Fitting a nanobody to a Chloroflexaceae glyoxalase

This site on a glyoxalase from a Chloroflexaceae bacterium asks a binder to handle charge and grease side by side. A helix and its neighbouring loop mix acidic groups with aromatic and aliphatic ones, and nearby strands add more nonpolar surface. Covering the nonpolar parts tends to strip water from the charges, which then need new partners.

Target sequence: MFNRITHTTVVVSDQDEALSFYVDKLGFEKHSDAPMGPKERWVTVNIPGDDLELVLMAPDWYTEDQEVIAYRKQLIGRNSVVVAVDDCRAAYETLRERGVLFAYEPTERDYGIEAVAKDPFGNDIVIIQARALA

Starting nanobody sequence: QVQLVESGGGSVQPGESLRLSCQASGRTSSIISMAWYRQAPGKQRELVARILSDGTTKYGDSAWGRFTISRDNTRNTVYLQMTSLNVEDTAVYYCNGRVLLSLPPPETVNYWGRGTQVTVSS

Structure prediction before any mutation:
């Protein structure tokens, strides 16, 4: 039936600010930034070497319905993306020096070491160094 | 599915106040706006007030200045505070919930409560 997830969506209030953050601060690759439809920009980023695309979606994507737009704006800051790292404490220090804000610093959990960064819109970026499995 | 249950209707005298409540249940996270409509005998259903997910409010002509829509997100409840009621406000009041079915492309559906009767008479 299904093979893989290809895209997931984060609602952002400014696609250019989102691109600058995810590419310049987090080290993602810009995958797409192309016009699509009458006013829409298709803006996606990916982790280098990974096929999954993070869609940086404007609240007015394919709609002028103000009730839909208002609803989508309420989603800004409520998205969560989980990313894996080899060394959470090292990633934390690197990202902190780049000016990335954190909800909390690297912390021991049953499943590994976890930190939570914030994008400029308040969305969570959960950074996990997974505990080694057999 | 979303279910909407109105309460607070009844009979009052002209000049009095009444507060309607609408409690939403089910898949309420997809509700993008809630509203009060009313239908008097022999008339078409008309918008009274609407509240969007960001708290923005809109009022129909008949409600402006006398009615206030508000929301309690912790209880999934929307209220209509009605003041200075007159006989022309006699109607069945319906709760409306507008639900977003998907993000792209956006499609919406309306859910309706069964209504609550408001009667204003001397």
């Amino acid at each position: 039936m299904f093979n893989r997830i290809t895209h997931t969506t984060v609602v952002v209030s400014d696609q250019d600010e989102a691109l600058s953050f995810y590419v310049d601060k987090l080290g993602f690759e810009k995958h797409s930034d192309a016009p699509m439809g009458p006013k829409e920009r298709w803006v996606t980023v990916n982790i280098p070497g990974d096929d999954l695309e993070l869609v940086l979606m404007a609240p007015d994507w394919y709609t002028e319905d103000q009730e839909v737009i208002a609803y989508r704006k309420q989603l800004i800051g409520r998205n969560s993306v989980v990313v894996a790292v080899d060394d959470c404490r090292a990633a934390y220090e690197t990202l902190r020096e780049r000016g990335v804000l954190f909800a909390y610093e690297p912390t021991e959990r049953d499943y590994g070491i976890e930190a939570v960064a914030k994008d400029p819109f308040g969305n969570d970026i959960v950074i996990i160094q997974a505990r080694a499995l057999a | 599915q979303v279910q909407l249950v109105e309460s607070g209707g009844g009979s009052v005298q002209p000049g009095e106040s009444l507060r309607l409540s609408c409690q939403a249940s089910g898949r309420t996270s997809s509700i993008i706006s809630m509203a009060w409509y009313r239908q008097a005998p022999g008339k078409q259903r008309e918008l009274v007030a609407r509240i969007l997910s960001d708290g923005t409010t809109k009022y129909g002509d008949s409600a402006w200045g006398r009615f206030t829509i508000s929301r309690d997100n912790t209880r999934n409840t929307v209220y209509l505070q009605m003041t200075s009621l007159n006989v022309e406000d006699t109607a069945v009041y319906y709760c409306n919930g507008r639900v977003l079915l998907s993000l792209p492309p956006p499609e919406t559906v309306n859910y309706w409560g069964r209504g609550t009767q408001v009667t204003v008479s001397s």

All structures and binding effects here, however plausible, were computed rather than measured. Numbering runs sequentially along each chain, without an antibody scheme. Each variant was built on and compared with the template, meaning the best design up to that point.

The first variant combined p.Leu52Tyr and p.Ser53Leu in CDR2. Leu52 had rested against target Glu67, while Ser53 touched target Tyr71 and hydrogen-bonded to its backbone. The pair was predicted to diminish binding sharply. No reliable pose emerged; crowding against the helix seemed plausible, but neither swap could be blamed alone.

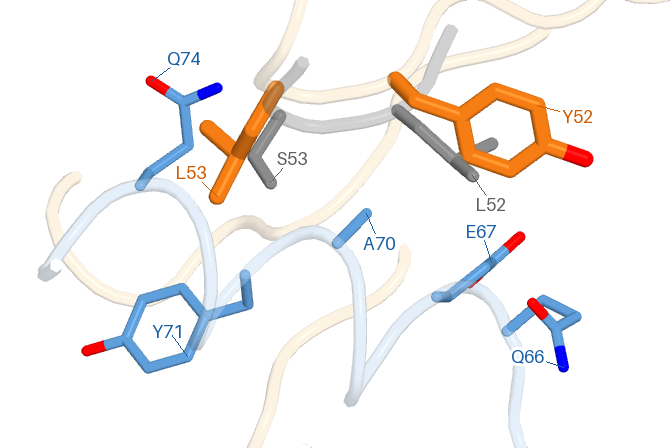
The p.Leu52Tyr and p.Ser53Leu swaps, with old side chains in gray, new ones in orange, and target residues including Glu67, Ala70 and Tyr71 in blue. Only one of the repeated predictions is pictured each time, with dashes for its possible hydrogen bonds; the text goes by what most predictions agree on, which may be fewer bonds.

Next, p.Ser53Arg changed only the serine that lay against target Tyr71. The modelled interaction got much weaker. The nanobody could not be placed with confidence, perhaps because a long, charged side chain fitted poorly so near the helix backbone.

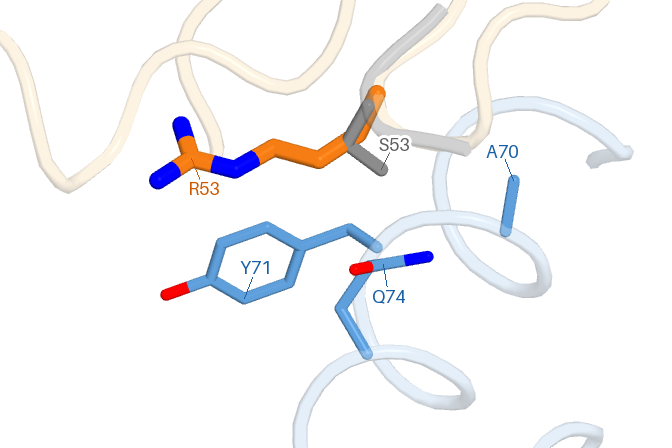
The p.Ser53Arg swap beside target Ala70, Tyr71 and Gln74.

Another variant paired p.Ser30Thr with p.Asp54Tyr. Ser30 in CDR1 had only grazed target Tyr71, and Asp54 in CDR2 sat against target Ala70. Together they were expected to hurt badly. With no trustworthy pose, the cause stayed open, although the tyrosine was the larger chemical change.

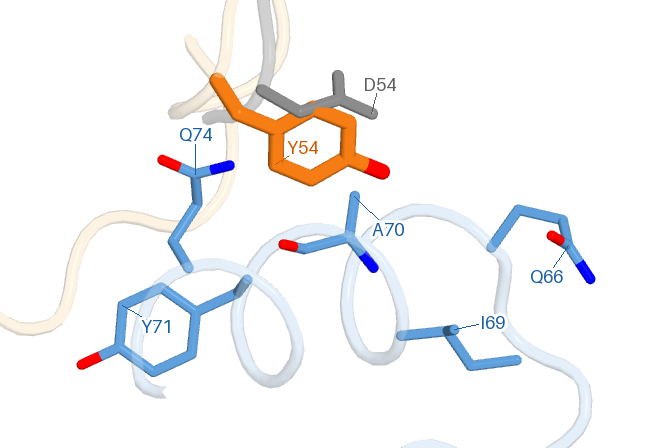
The p.Asp54Tyr swap, laid onto the template's pose, near target Ala70, Tyr71 and Gln74.

With p.Ser53Ala, the nanobody gave up the hydroxyl that bonded to the backbone of target Tyr71. This was predicted to be harmless but no real gain, so the template stood. Alanine still touched Tyr71, and binder Pro106 picked up target Thr63. The hydrogen bond was apparently dispensable.

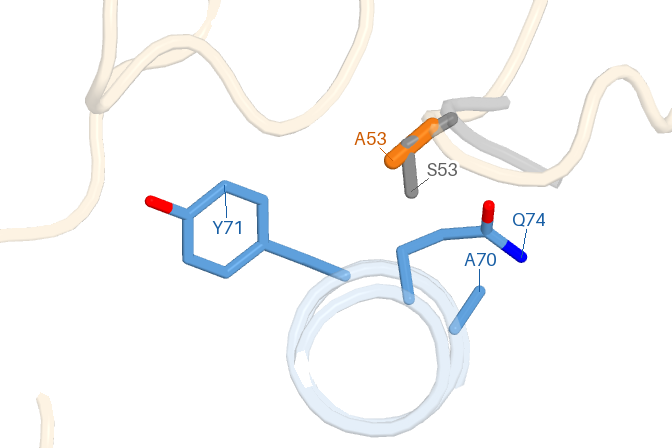
The p.Ser53Ala swap with target Ala70, Tyr71 and Gln74.

The swap p.Ser53Tyr put an aromatic ring in place of that same serine beside target Tyr71. It was predicted to diminish binding, and no dependable pose was found. Position 53 seemed to prefer small residues, though size alone could not explain why tyrosine cost less than arginine.

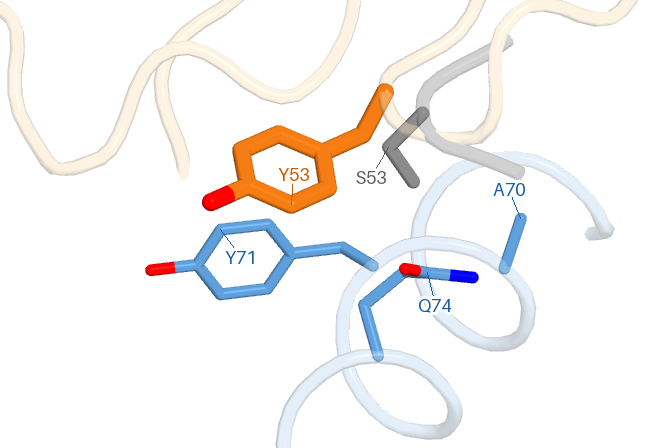
The p.Ser53Tyr swap near target Ala70, Tyr71 and Gln74.

In CDR1, p.Ser33Asn replaced a serine that touched and hydrogen-bonded to target Glu67. The prediction was strongly harmful, and the binding geometry became uncertain. Asparagine can also donate hydrogen bonds, but its short, branched side chain may have been the wrong shape here.

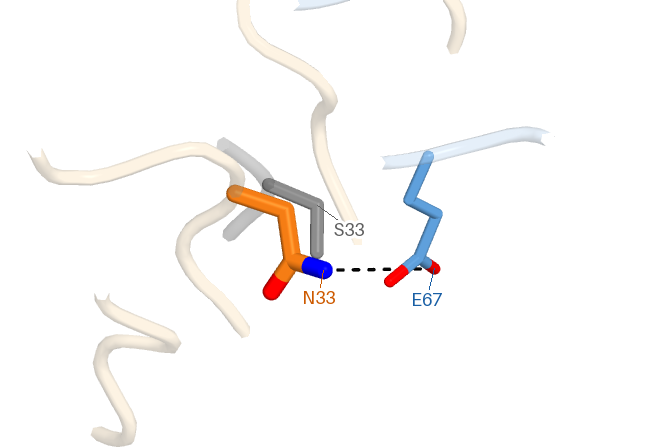
The p.Ser33Asn swap beside target Glu67.

Then came p.Leu52Ile with p.Val109Glu. Leu52 had leaned on target Glu67, whereas Val109 in CDR3 had no lasting target contact. This variant was predicted to boost binding, and both swaps entered the template. Ile52 still met Glu67 and Glu109 found no steady partner, but CDR3 contacts shifted. Binder Leu100 gained target Val68, the backbone of binder Pro104 bonded to target Arg72, and binder Pro106 traded target Val68 for Thr63. The loop may have settled more favorably, though the credit could not be divided between the swaps.

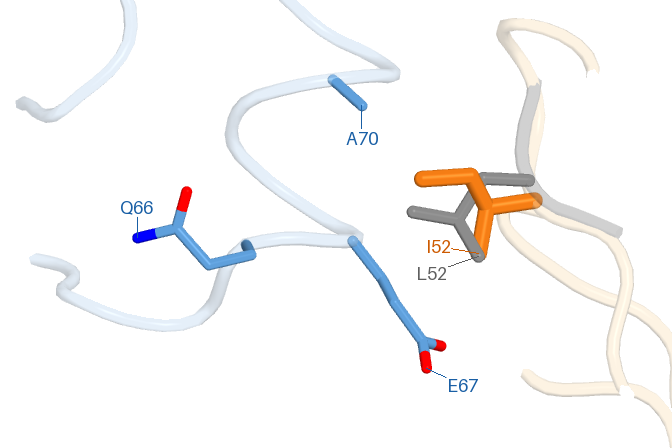
The p.Leu52Ile swap with target Gln66, Glu67 and Ala70.

On that template, p.Ile31Phe enlarged a CDR1 residue that just brushed target Tyr71. The modelled interaction was essentially unchanged, and isoleucine stayed. Phenylalanine made the same glancing contact, suggesting that the extra nonpolar surface found little to cover.

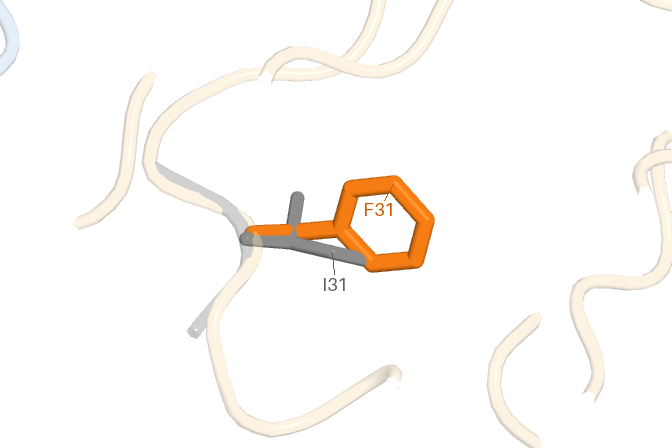
The p.Ile31Phe swap, with no target residue close enough to draw.

In CDR3, p.Pro105Asn replaced a proline in marginal contact with target Arg72. The modelled interaction got stronger, and Asn105 was carried forward. The asparagine hardly touched Arg72 either, and the backbone bond from binder Pro104 to that arginine disappeared. The contacts did not explain the gain; loosening a run of prolines was one possibility.

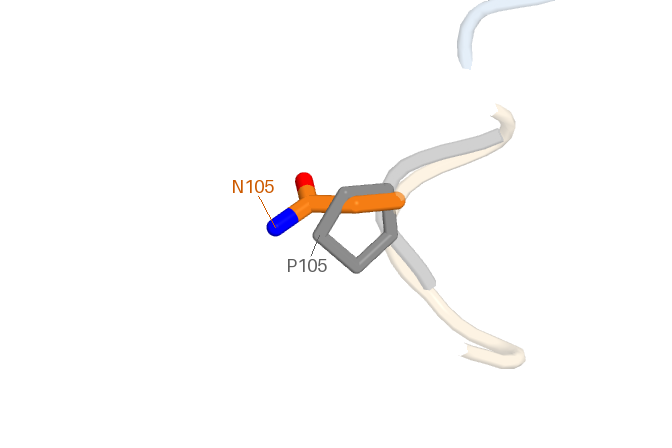
The p.Pro105Asn swap, with no target residue within drawing range.

The following variant joined p.Ser29Thr to p.Asn105Arg. Ser29 had bonded through its backbone to target Tyr71, and Asn105 skimmed target Arg72. The pair was predicted to be roughly neutral and was not kept. Both new residues reproduced the old contacts, as seemed reasonable for a main-chain bond and a peripheral side chain.

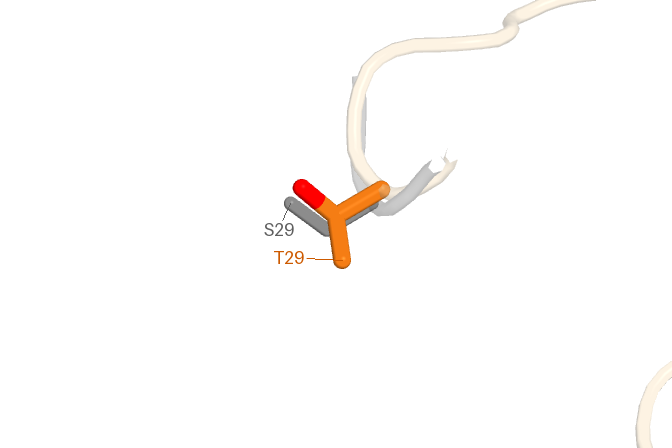
The p.Ser29Thr swap, with no target residue near enough to show.

With p.Pro104Met, a flexible side chain replaced a CDR3 proline that only lightly touched target Met57, Trp61 and Arg72. It was expected to help, and it joined the template. Met104 nestled against target Trp42 and Met57 on the strands, while its backbone hydrogen-bonded to target Trp61 and Arg72. Methionine probably reached nonpolar surface that proline could not, and its polarizable sulfur suits aromatic neighbours. Removing the ring also freed a backbone NH as a potential donor.

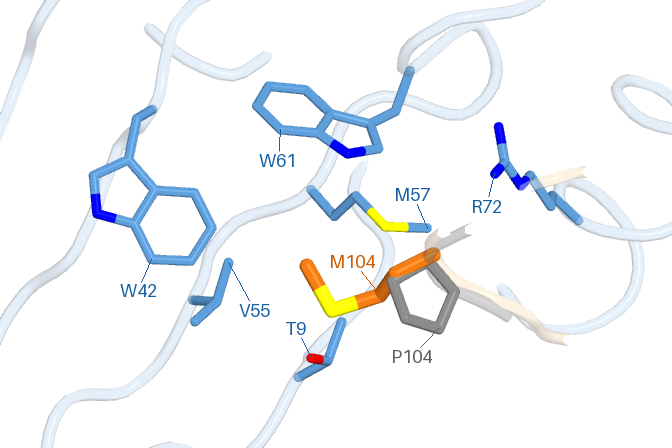
The p.Pro104Met swap among target residues including Trp42, Met57, Trp61 and Arg72.

Next were p.Asp54His and p.Pro106Gln. By now Asp54 only grazed target Ala70 and Gln74, while Pro106 lay against target Tyr62 and Thr63. Predicted binding fell steeply. His54 pressed on Ala70 and Gln74, and Gln106 touched and hydrogen-bonded to Thr63 but lacked the Tyr62 contact. A backbone bond to target Arg72 also passed from binder Met104 to Asn105. Losing proline's rigidity may have disturbed CDR3, but the histidine could equally have contributed.

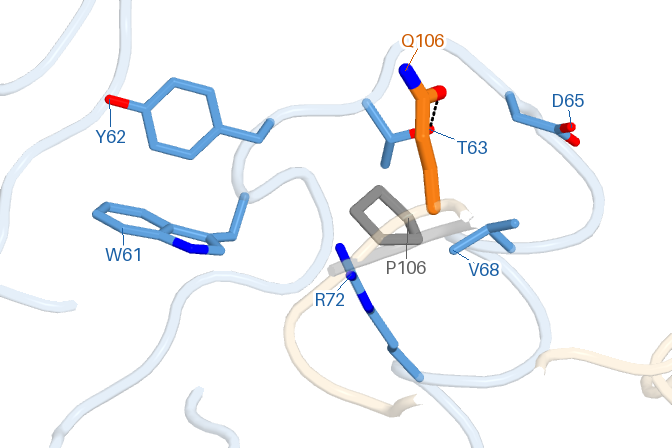
The p.Pro106Gln swap near target Tyr62, Thr63 and Arg72.

The swap p.Ser33Lys exchanged the serine hydrogen-bonded to target Glu67 for a positive side chain. It was expected neither to help nor to hurt, and serine remained. Lysine lay against Glu67 without a salt bridge. Binder Ser53 lost its bond to target Tyr71, and binder Met104 exchanged its backbone bond to target Trp61 for packing. Flexibility may have let lysine fit where asparagine had not, although their templates differed.

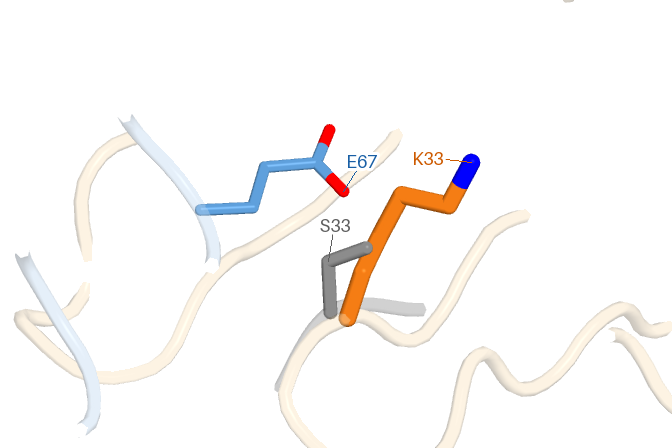
The p.Ser33Lys swap next to target Glu67.

A further variant put charges into CDR1 through p.Ser29Glu and p.Ile32Arg. Ser29 had made its backbone bond to target Tyr71, and Ile32 was tucked against target Glu67, Val68 and Tyr71. The combination was predicted to be very harmful, and it yielded no convincing pose. Forcing arginine into the isoleucine's largely nonpolar seat was a likely cause, though it was never tested separately.

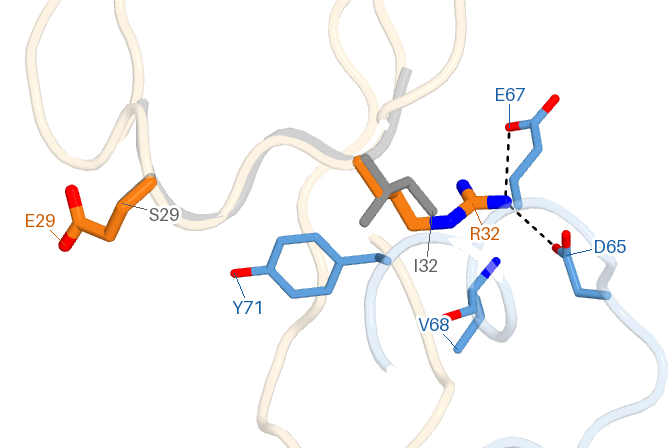
The p.Ser29Glu and p.Ile32Arg swaps with target Asp65, Glu67, Val68 and Tyr71.

With p.Asp54Arg, the charge was reversed on a residue at the fringe of target Ala70 and Gln74. The modelled interaction got weaker. Arg54 made fuller contact with both, and the backbone of binder Ser53 bonded to Gln74, but binder Met104 lost its backbone bond to target Trp61. Closer contact at CDR2 may have come at the expense of the fit at CDR3.

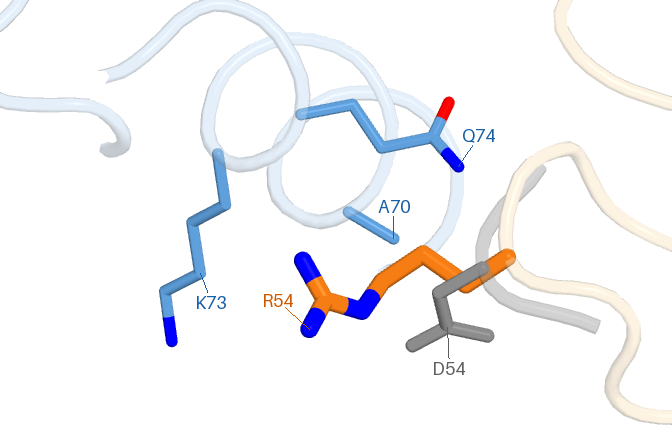
The p.Asp54Arg swap near target Ala70, Lys73 and Gln74.

The best design carried p.Leu52Ile, p.Pro104Met, p.Pro105Asn and p.Val109Glu. It was predicted to bind far better than the starting nanobody, with moderate confidence in the modelled interface.

Final nanobody sequence: QVQLVESGGGSVQPGESLRLSCQASGRTSSIISMAWYRQAPGKQRELVARIISDGTTKYGDSAWGRFTISRDNTRNTVYLQMTSLNVEDTAVYYCNGRVLLSLMNPETENYWGRGTQVTVSS

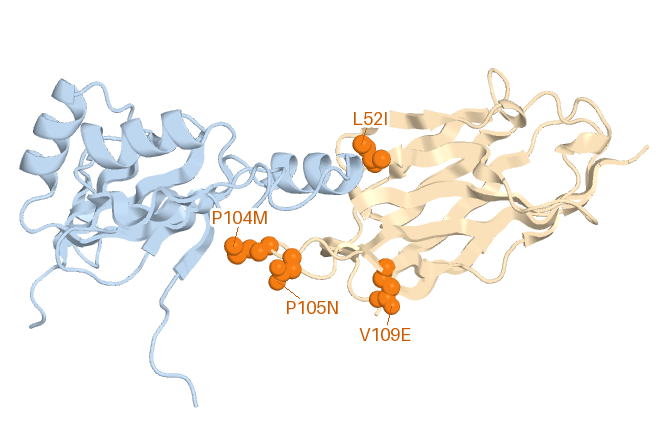
The final complex, with the target in pale blue, the binder in pale orange and the side chains changed from the start as orange spheres.

Overall, the predictions favored a binder that met the target's acids with arginines and its nonpolar surface with aliphatic side chains. Binder Arg50 formed a salt bridge with target Glu67, and binder Arg98 with target Asp65 and Glu67, although neither arginine was varied. Binder Ile32 and Leu100 covered target Val68 and Tyr71, with binder Ile52 against Glu67. In CDR3, Leu103 contacted target Met57 and Leu75, and a flexible hydrophobic residue at 104 reached target Trp42 and Met57. Asparagine was preferred to proline at 105, while the proline at 106 seemed worth keeping.

On the binder's other loops, the predictions favored serine or alanine at 53 and tolerated lysine in place of serine at 33. They argued against bulk at 53, asparagine at 33 and arginine at 54. On the weaker evidence of paired swaps, rings at 54 and a charge at 32 were also best avoided.